Substitutions in an antibody Fv directed at a DUF3791 protein

The target was a DUF3791 domain-containing protein from Bacteroidales.

Target sequence: MNFEQLCFTTFCVGSLADALKMSAGKVYGMLRSSGILTEYLLPGYEVLHTFSKEYIVDDLISYMKEKGVLE

Starting antibody Fv, numbered sequentially along each chain: VH: QVQLVQSGAEVKKPGASVKVSCKASGYNLALRPINWVRQATGQGLEWMGWIRPLTGSTGYAQKFQGRVTMTRNTSISTAYMELSSLRSEDTAVYYCARLNYTLLHSHFDYWGQGTTVTVSS VL: QSVLTQPPSVSAAPGQKVTISCSGSSSNSDGDGVSWYQQLPGTAPKLLIYDNNKRPSGIPDRFSGSKSGTSATLGITGLQTGDEADYYCGTRDSKSPHGRVFGGGTKLTVL

Computed backbone of the complex, before any changes:
């Protein structure tokens, strides 16, 4: 994970934590355990970081539900 | 505007495979998941699975696990669904549909016209 | 897999109102939006209602949706013969395999 990917991950975790009213640690755990972090956020960085905050938050919430870590 | 155009009707024998295409226009295919849904004659809608075209990640309904493969080619804005080991009960119209979001909810906002697959001996 | 139950058919005269119910278990509809799809004969489904009660652009306001608990309702007023179609509710299946589920469909006949 390079510096830009780390910054983007931190931004997504913080944005999701705010939207879901969860701790950042819990959100990070959900993204990691679902594989979204390692299989989506990190490899997709070049495209995903260009999206608006509102879009990436909605997209990640939908994906977390598809993976079953979020109800 | 957003449009999903599917490949033409197919007639297959039992045991064969079919690959249905779904070409997207009016938006970037990478921005939304594509779902595949089928409908046998006189029956309801049956969800088969999703693909996220950006990375190629997929999730399949348990019923189709091991027989279905969903792929894409983003350079030509096309998603694919391949179903193998066909049987007569796979005779159906196959749809691609685009997932759209609100904050906590999602729905299928655009559907392809459907591809009829007939499996007969 | 979760089940969404719809009546198999409903009918009413032109100009009247109908409602179509969509009932789920407490596990499959509480945290997700219900969407409704119209399928005219020989055509693909078309989004009619999303997020329980919102209409996409181009859908007239005589189509309405509501949700209460595990039950959702599609309402259609001022019925027209062009409304004869199959109507499906759909939502995310929170129980099993993290996919989608549709109701069995309701055939609307305008008499």
């Amino acid at each position: 994970m390079n510096f830009e990917q780390l910054c983007f991950t931190t931004f997504c975790v913080g944005s999701l934590a705010d939207a879901l009213k969860m701790s950042a640690g819990k959100v990070y755990g959900m993204l990691r355990s679902s594989g979204i972090l390692t299989e989506y956020l990190l490899p997709g960085y070049e495209v995903l970081h260009t999206f608006s905050k509102e879009y990436i938050v909605d997209d990640l919430i939908s994906y977390m539900k598809e993976k079953g870590v979020l109800e | 505007q957003v449009q999903l155009v599917q490949s033409g009707a197919e007639v297959k024998k039992p045991g064969a495979s079919v690959k249905v295409s779904c070409k997207a226009s009016g938006y970037n295919l990478a921005l939304r998941p594509i779902n595949w849904v089928r409908q046998a004659t006189g029956q309801g809608l049956e969800w088969m699975g999703w693909i996220r075209p950006l990375t190629g990640s997929t999730g399949y309904a348990q019923k189709f696990q091991g027989r279905v493969t969903m792929t894409r080619n983003t350079s030509i804005s096309t998603a694919y669904m391949e179903l193998s080991s066909l049987r007569s009960e796979d005779t159906a119209v196959y749809y691609c549909a685009r997932l759209n979001y609100t904050l906590l909810h999602s729905h299928f906002d655009y559907w392809g016209q459907g591809t009829t697959v007939t499996v007969s001996s | 897999q979760s089940v969404l139950t719809q009546p198999p058919s409903v009918s009413a005269a032109p100009g009247q109102k109908v409602t179509i119910s969509c009932s789920g278990s407490s596990s499959n509809s509480d945290g997700d939006g219900v969407s409704w799809y119209q399928q005219l004969p020989g055509t693909a489904p078309k989004l009619l209602i999303y997020d329980n009660n919102k209409r996409p652009s181009g859908i007239p306001d005589r189509f309405s949706g509501s949700k209460s608990g595990t039950s959702a309702t599609l309402g259609i007023t001022g019925l027209q013969t062009g409304d004869e179609a199959d109507y499906y509710c759909g939502t995310r299946d929170s129980k099993s395999p993290h996919g989608r589920v549709f109701g069995g469909g309701t055939k609307l006949t305008v008499l």

All structures and binding effects described here were predicted by computation, and none was measured.

The first design combined heavy-chain Arg32Phe and Tyr101Lys, which greatly weakened the predicted association relative to the starting antibody. Heavy-chain Arg32 had hydrogen-bonded to target Tyr55, while heavy-chain Tyr101 had lain against target Asp58, Asp59 and Ser62, with a hydrogen bond to Asp59. The variant could not be placed reliably on the target, so its new contacts were unknown.

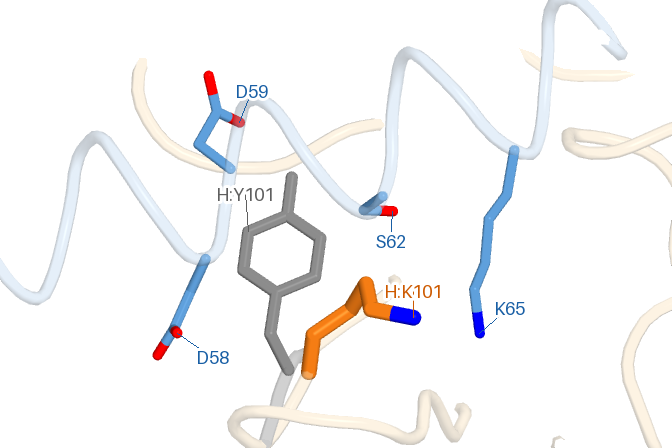
Heavy-chain Tyr101Lys is laid onto the earlier pose, with the old side chain gray, the new one orange, and target Asp58, Asp59, Ser62 and Lys65 blue. Only one of the repeated predictions is pictured each time, with dashes for its possible hydrogen bonds; some don't hold up in repeat predictions, and the text doesn't count them.

For heavy-chain Thr55Trp and Ser57Lys, the prediction was much weaker binding. The threonine had rested against target Tyr40, and the serine had only grazed target Glu39 and Tyr63. No dependable model of the complex emerged. An indole ring may have been too bulky for the threonine's place, although the lysine could also have contributed.

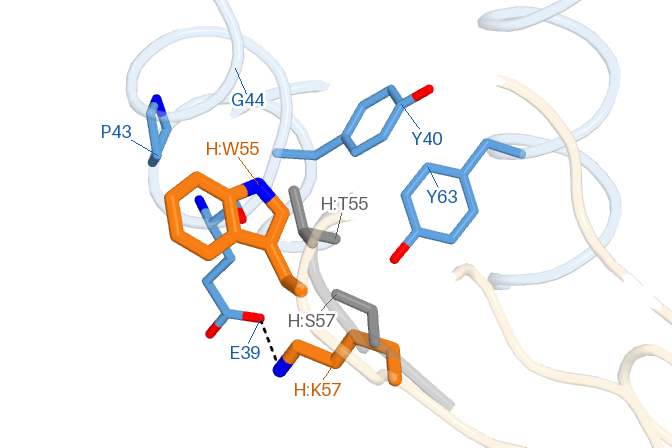
Heavy-chain Thr55Trp and Ser57Lys are shown with target Glu39, Tyr40, Pro43, Gly44 and Tyr63.

With heavy-chain Thr55Trp and Ser57Arg, the modelled hold on the target loosened sharply. Again, no trustworthy pose showed what replaced the contacts of the threonine and serine. This design and the previous one shared both the tryptophan and a long, positive side chain at heavy-chain position 57, so bulk and charge could not be separated as causes.

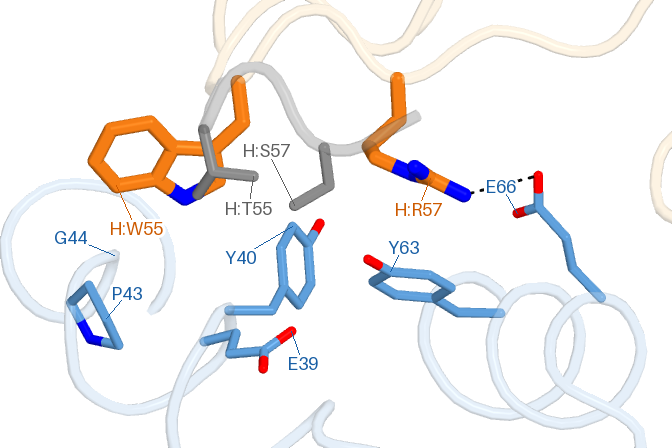
Heavy-chain Thr55Trp and Ser57Arg are shown with target Glu39, Tyr40, Tyr63 and Glu66.

The variant carrying heavy-chain Arg52Thr and light-chain Ser94Gly lost much of the starting antibody's predicted binding strength. The arginine had formed salt bridges with target Asp59 and Glu66 and leaned on target Tyr63, whereas the serine had scarcely reached target Glu71. The new pose was uncertain, but a short, neutral threonine cannot span two carboxylates, which made the heavy-chain substitution the likelier cause.

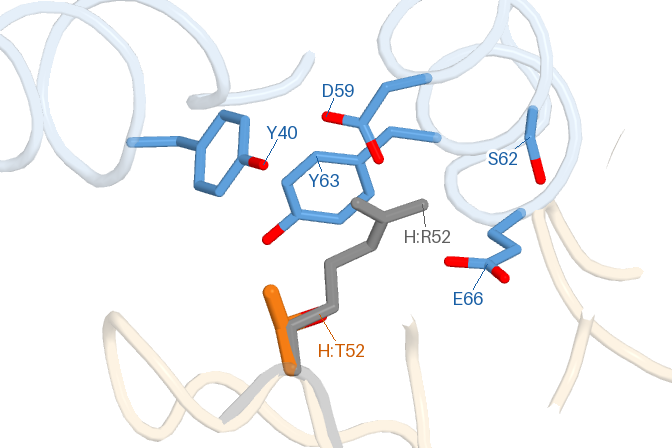
Heavy-chain Arg52Thr is laid onto the earlier pose beside target Asp59, Tyr63 and Glu66.

Heavy-chain Leu31Gly and light-chain His98Asn left the predicted association about the same. The glycine gave up the leucine's packing against target Phe51 and Tyr55 but kept the backbone hydrogen bond to Tyr55, which needs no side chain. The histidine had touched target Glu66, Lys67 and Gly68, and the asparagine retained only Glu66. These lost contacts did not explain the unchanged result. The starting antibody remained the best design so far.

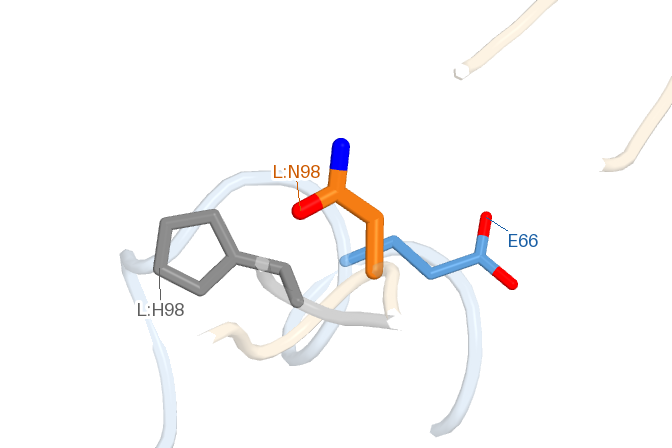
Light-chain His98Asn is shown beside target Glu66, with the old binder laid onto the new pose.

Heavy-chain Leu31Gly and Trp50His were predicted to strengthen binding. The glycine again kept only its backbone bond to target Tyr55. The tryptophan had packed against target Tyr63 and Glu66, whereas the smaller histidine both touched Glu66 and hydrogen-bonded to it. Light-chain Pro97 also met that glutamate, although light-chain contacts with target Lys67 and Glu71 were lost. A polar partner for the carboxylate plausibly helped, but neither substitution was tested alone. Both were carried forward.

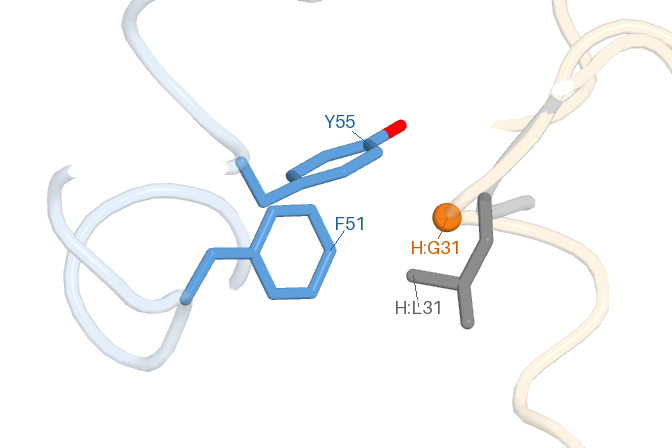
Heavy-chain Leu31Gly is shown with target Phe51 and Tyr55.

With heavy-chain Gly31Val and light-chain Pro97Val, the computed hold loosened compared with the best design so far. Heavy-chain Val31 restored packing against target Phe51 and Tyr55 but lost the backbone hydrogen bond, perhaps because a side chain branched so near the backbone restricted the loop. Light-chain Val97 made no lasting contact where the proline had met target Glu66.

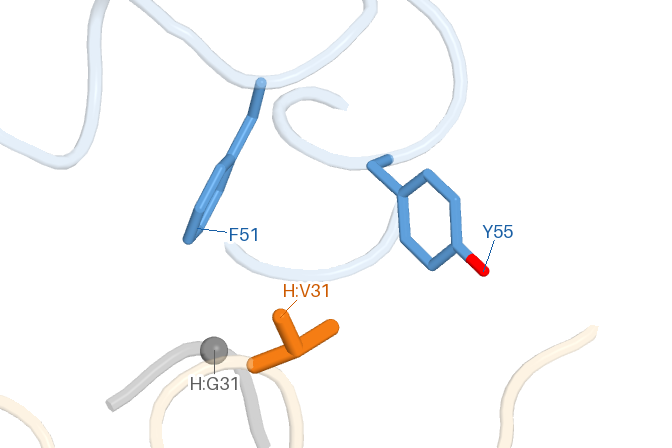
Heavy-chain Gly31Val is shown with target Phe51 and Tyr55.

The interaction of the variant with heavy-chain Leu54Phe and light-chain Pro97Val gained predicted strength. The leucine had contacted target Tyr40, Val47 and Leu48. The phenylalanine kept Tyr40 and lay against Pro43 and Gly44 in a target loop, the kind of surface that suits a flat ring. Heavy-chain Asn28 and Arg32 gained packing against target Val47 and Phe51, respectively, and heavy-chain Thr55 hydrogen-bonded to target Tyr63, although bonds from the antibody backbone to target Tyr55 and Lys65 disappeared. The valine, shared with the previous design, again found no steady partner, suggesting that the difference arose in the heavy chain. Both substitutions were kept.

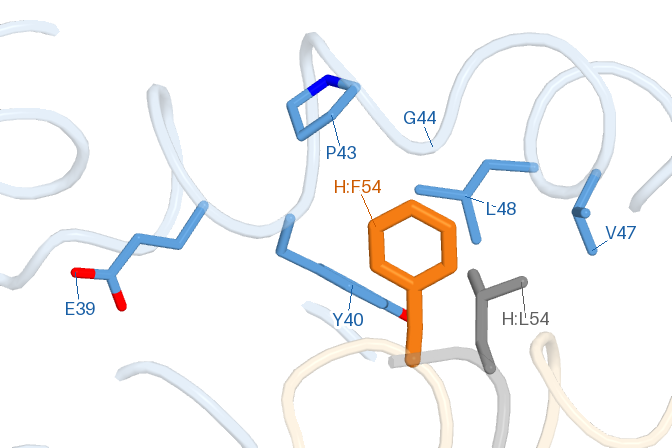
Heavy-chain Leu54Phe is shown with target Tyr40, Pro43, Gly44, Val47 and Leu48.

Relative to the best design so far, heavy-chain Thr55Val and Tyr101Lys greatly weakened the modelled association. The valine kept contact with target Tyr40 but lost Glu39 and Tyr63, having no hydroxyl to bond to the latter. The lysine stayed against target Asp58 and Asp59 and bonded to Ser62, but lost the tyrosine's packing on target Tyr55 and its hydrogen bond to Asp59. Despite its complementary charge, it formed no salt bridge.

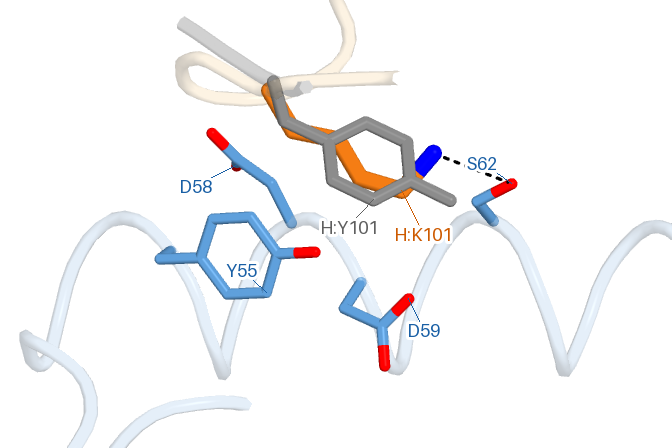
Heavy-chain Tyr101Lys is shown with target Tyr55, Asp58, Asp59 and Ser62.

For heavy-chain His50Trp and Tyr101Lys, the expected result was far weaker binding. The tryptophan replaced the histidine's hydrogen bond to target Glu66 with simple packing. The lysine only brushed target Tyr55, leaving the aspartates and serine that the tyrosine had covered. New hydrogen bonds from heavy-chain Arg52 to target Ser62 and from heavy-chain Ser57 to target Glu66 evidently did not compensate.

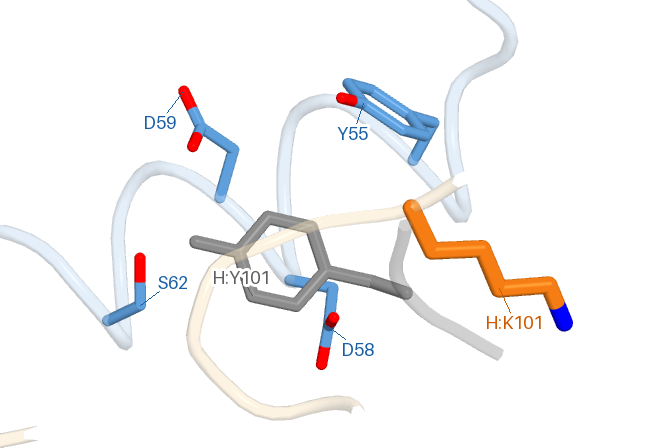
Target Tyr55, Asp58, Asp59 and Ser62 are drawn around heavy-chain Tyr101Lys.

With heavy-chain Tyr101Lys and light-chain His98Asn, the predicted hold loosened. The lysine again made only glancing contact with target Tyr55, while the asparagine exchanged the histidine's packing on target Glu66 for a hydrogen bond to the backbone of target Ser62. That bond, or new packing by heavy-chain Thr102 on target Tyr55 and Asp58, may have made this loss milder than in the earlier Tyr101Lys designs.

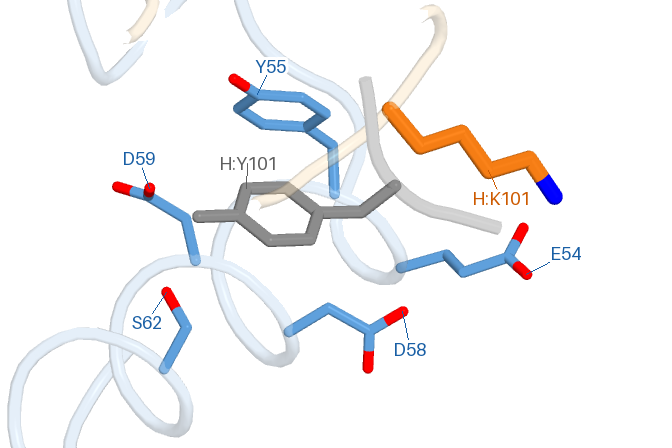
Heavy-chain Tyr101Lys is shown with target Glu54, Tyr55, Asp58, Asp59 and Ser62.

The variant with heavy-chain Gly31Thr and Thr55Ser lost a great deal of computed binding strength. Heavy-chain Thr31 pressed against target Phe51, which the glycine had hardly touched, and heavy-chain Ser55 kept target Tyr40 but lost Glu39 and Tyr63. The antibody shifted on the target, and heavy-chain His50 lost its bond to target Glu66. As with valine, branching at heavy-chain position 31 may have been poorly tolerated, though the serine could not be excluded as a cause.

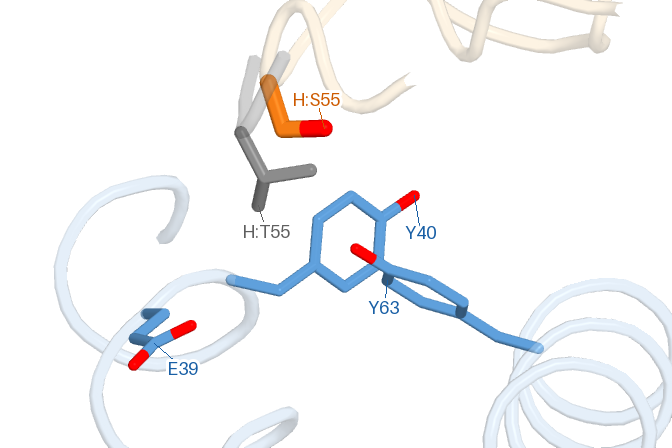
Heavy-chain Thr55Ser is shown with target Glu39, Tyr40 and Tyr63.

Heavy-chain Asn28Trp and Arg52Val severely weakened the predicted association. The asparagine had touched target Val47, and the arginine had bridged target Asp59 and Glu66. The variant had no reliable placement, just as when threonine replaced this arginine. Both results suggested that the salt bridges were important, although each design also carried a second substitution.

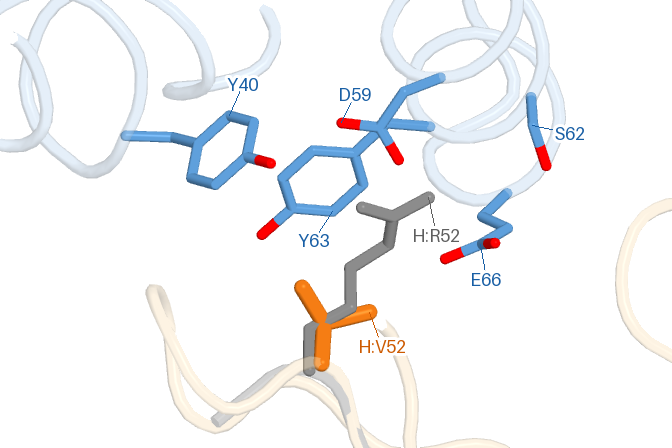
Heavy-chain Arg52Val is laid onto the earlier pose beside target Asp59, Tyr63 and Glu66.

Heavy-chain Leu104Gly and light-chain His98Asn were predicted to strengthen binding. The glycine shed the leucine's packing against target Asp58 and Ile61 but preserved the backbone hydrogen bond to Asp58. Where the histidine had merely rested on target Glu66, the asparagine added hydrogen bonds to that residue and to target Ser62, including its backbone. Earlier designs containing this asparagine had not improved, so its value probably depended on its surroundings, perhaps on room left by the leucine. Both substitutions were carried forward.

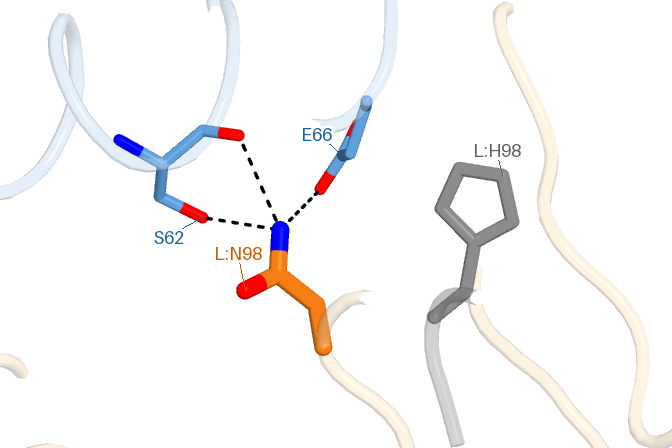
Light-chain His98Asn is shown with target Ser62 and Glu66.

With heavy-chain His50Trp and Tyr101Lys on this new background, the modelled hold loosened greatly. The tryptophan again touched target Glu66 without the histidine's hydrogen bond. The lysine lay along target Tyr55, Asp58 and Asp59, but lacked the tyrosine's hydrogen bonds to target Asp59 and Ser62. Packing alone seemed insufficient on this polar surface.

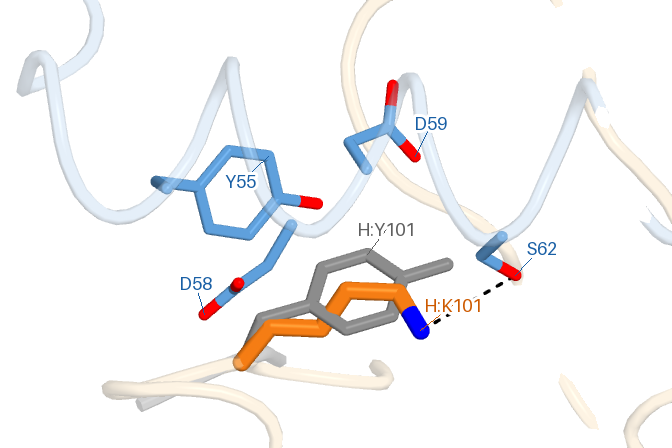
Heavy-chain Tyr101Lys appears beside target Tyr55, Asp58, Asp59 and Ser62.

The interaction of the variant with heavy-chain Thr55Val and Tyr101Arg gained predicted strength over the best design so far. The valine once more kept only target Tyr40. The arginine preserved the tyrosine's packing on target Tyr55, Asp58 and Asp59 and its hydrogen bond to Ser62, and added salt bridges to both aspartates. Its broad, flat guanidinium group can engage neighbouring carboxylates more readily than the compact amine of lysine. This probably explained the contrast with the earlier valine and lysine pair, although the backgrounds also differed. Both substitutions were kept.

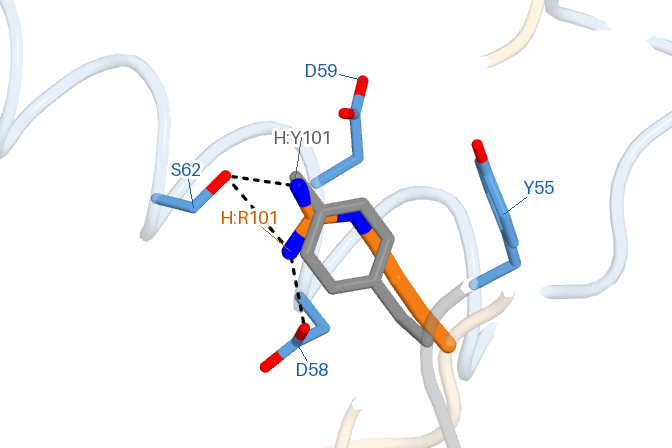
Heavy-chain Tyr101Arg is shown with target Tyr55, Asp58, Asp59 and Ser62.

This last design was the best overall, with far stronger predicted binding than the start and a confidently modelled interface. It carried heavy-chain Leu31Gly, Trp50His, Leu54Phe, Thr55Val, Tyr101Arg and Leu104Gly, together with light-chain Pro97Val and His98Asn.

Final sequence: VH: QVQLVQSGAEVKKPGASVKVSCKASGYNLAGRPINWVRQATGQGLEWMGHIRPFVGSTGYAQKFQGRVTMTRNTSISTAYMELSSLRSEDTAVYYCARLNRTLGHSHFDYWGQGTTVTVSS VL: QSVLTQPPSVSAAPGQKVTISCSGSSSNSDGDGVSWYQQLPGTAPKLLIYDNNKRPSGIPDRFSGSKSGTSATLGITGLQTGDEADYYCGTRDSKSVNGRVFGGGTKLTVL

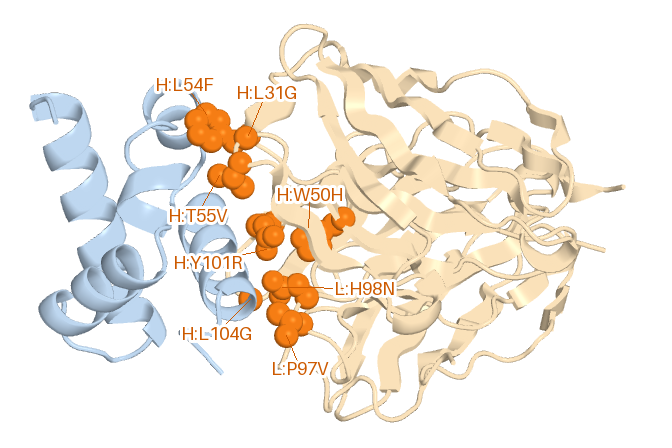
The whole final complex is shown with the target pale blue, the binder pale orange, and the side chains that differ from the start as orange spheres.

The predictions favored a binder that met the target's acidic helix with well-placed charges and hydrogen bonds. Arginines at heavy-chain positions 52 and 101 together engaged target Asp58, Asp59 and Glu66, supported by the compact polar side chains of heavy-chain His50 and light-chain Asn98 around target Glu66 and Ser62. Beside this centre, the favored designs placed an aromatic ring at heavy-chain position 54 against target Tyr40, Pro43 and Gly44, with threonine or valine at heavy-chain position 55. Glycine sufficed at heavy-chain positions 31 and 104, where the backbone made the hydrogen bonds.

In the heavy chain, the predictions argued against replacing Arg52, putting lysine at 101, restoring tryptophan at 50, using valine or threonine at 31, or combining tryptophan at 55 with a long positive residue at 57. Because substitutions were always made in pairs, these preferences remained inferences, best supported where they recurred with different partners.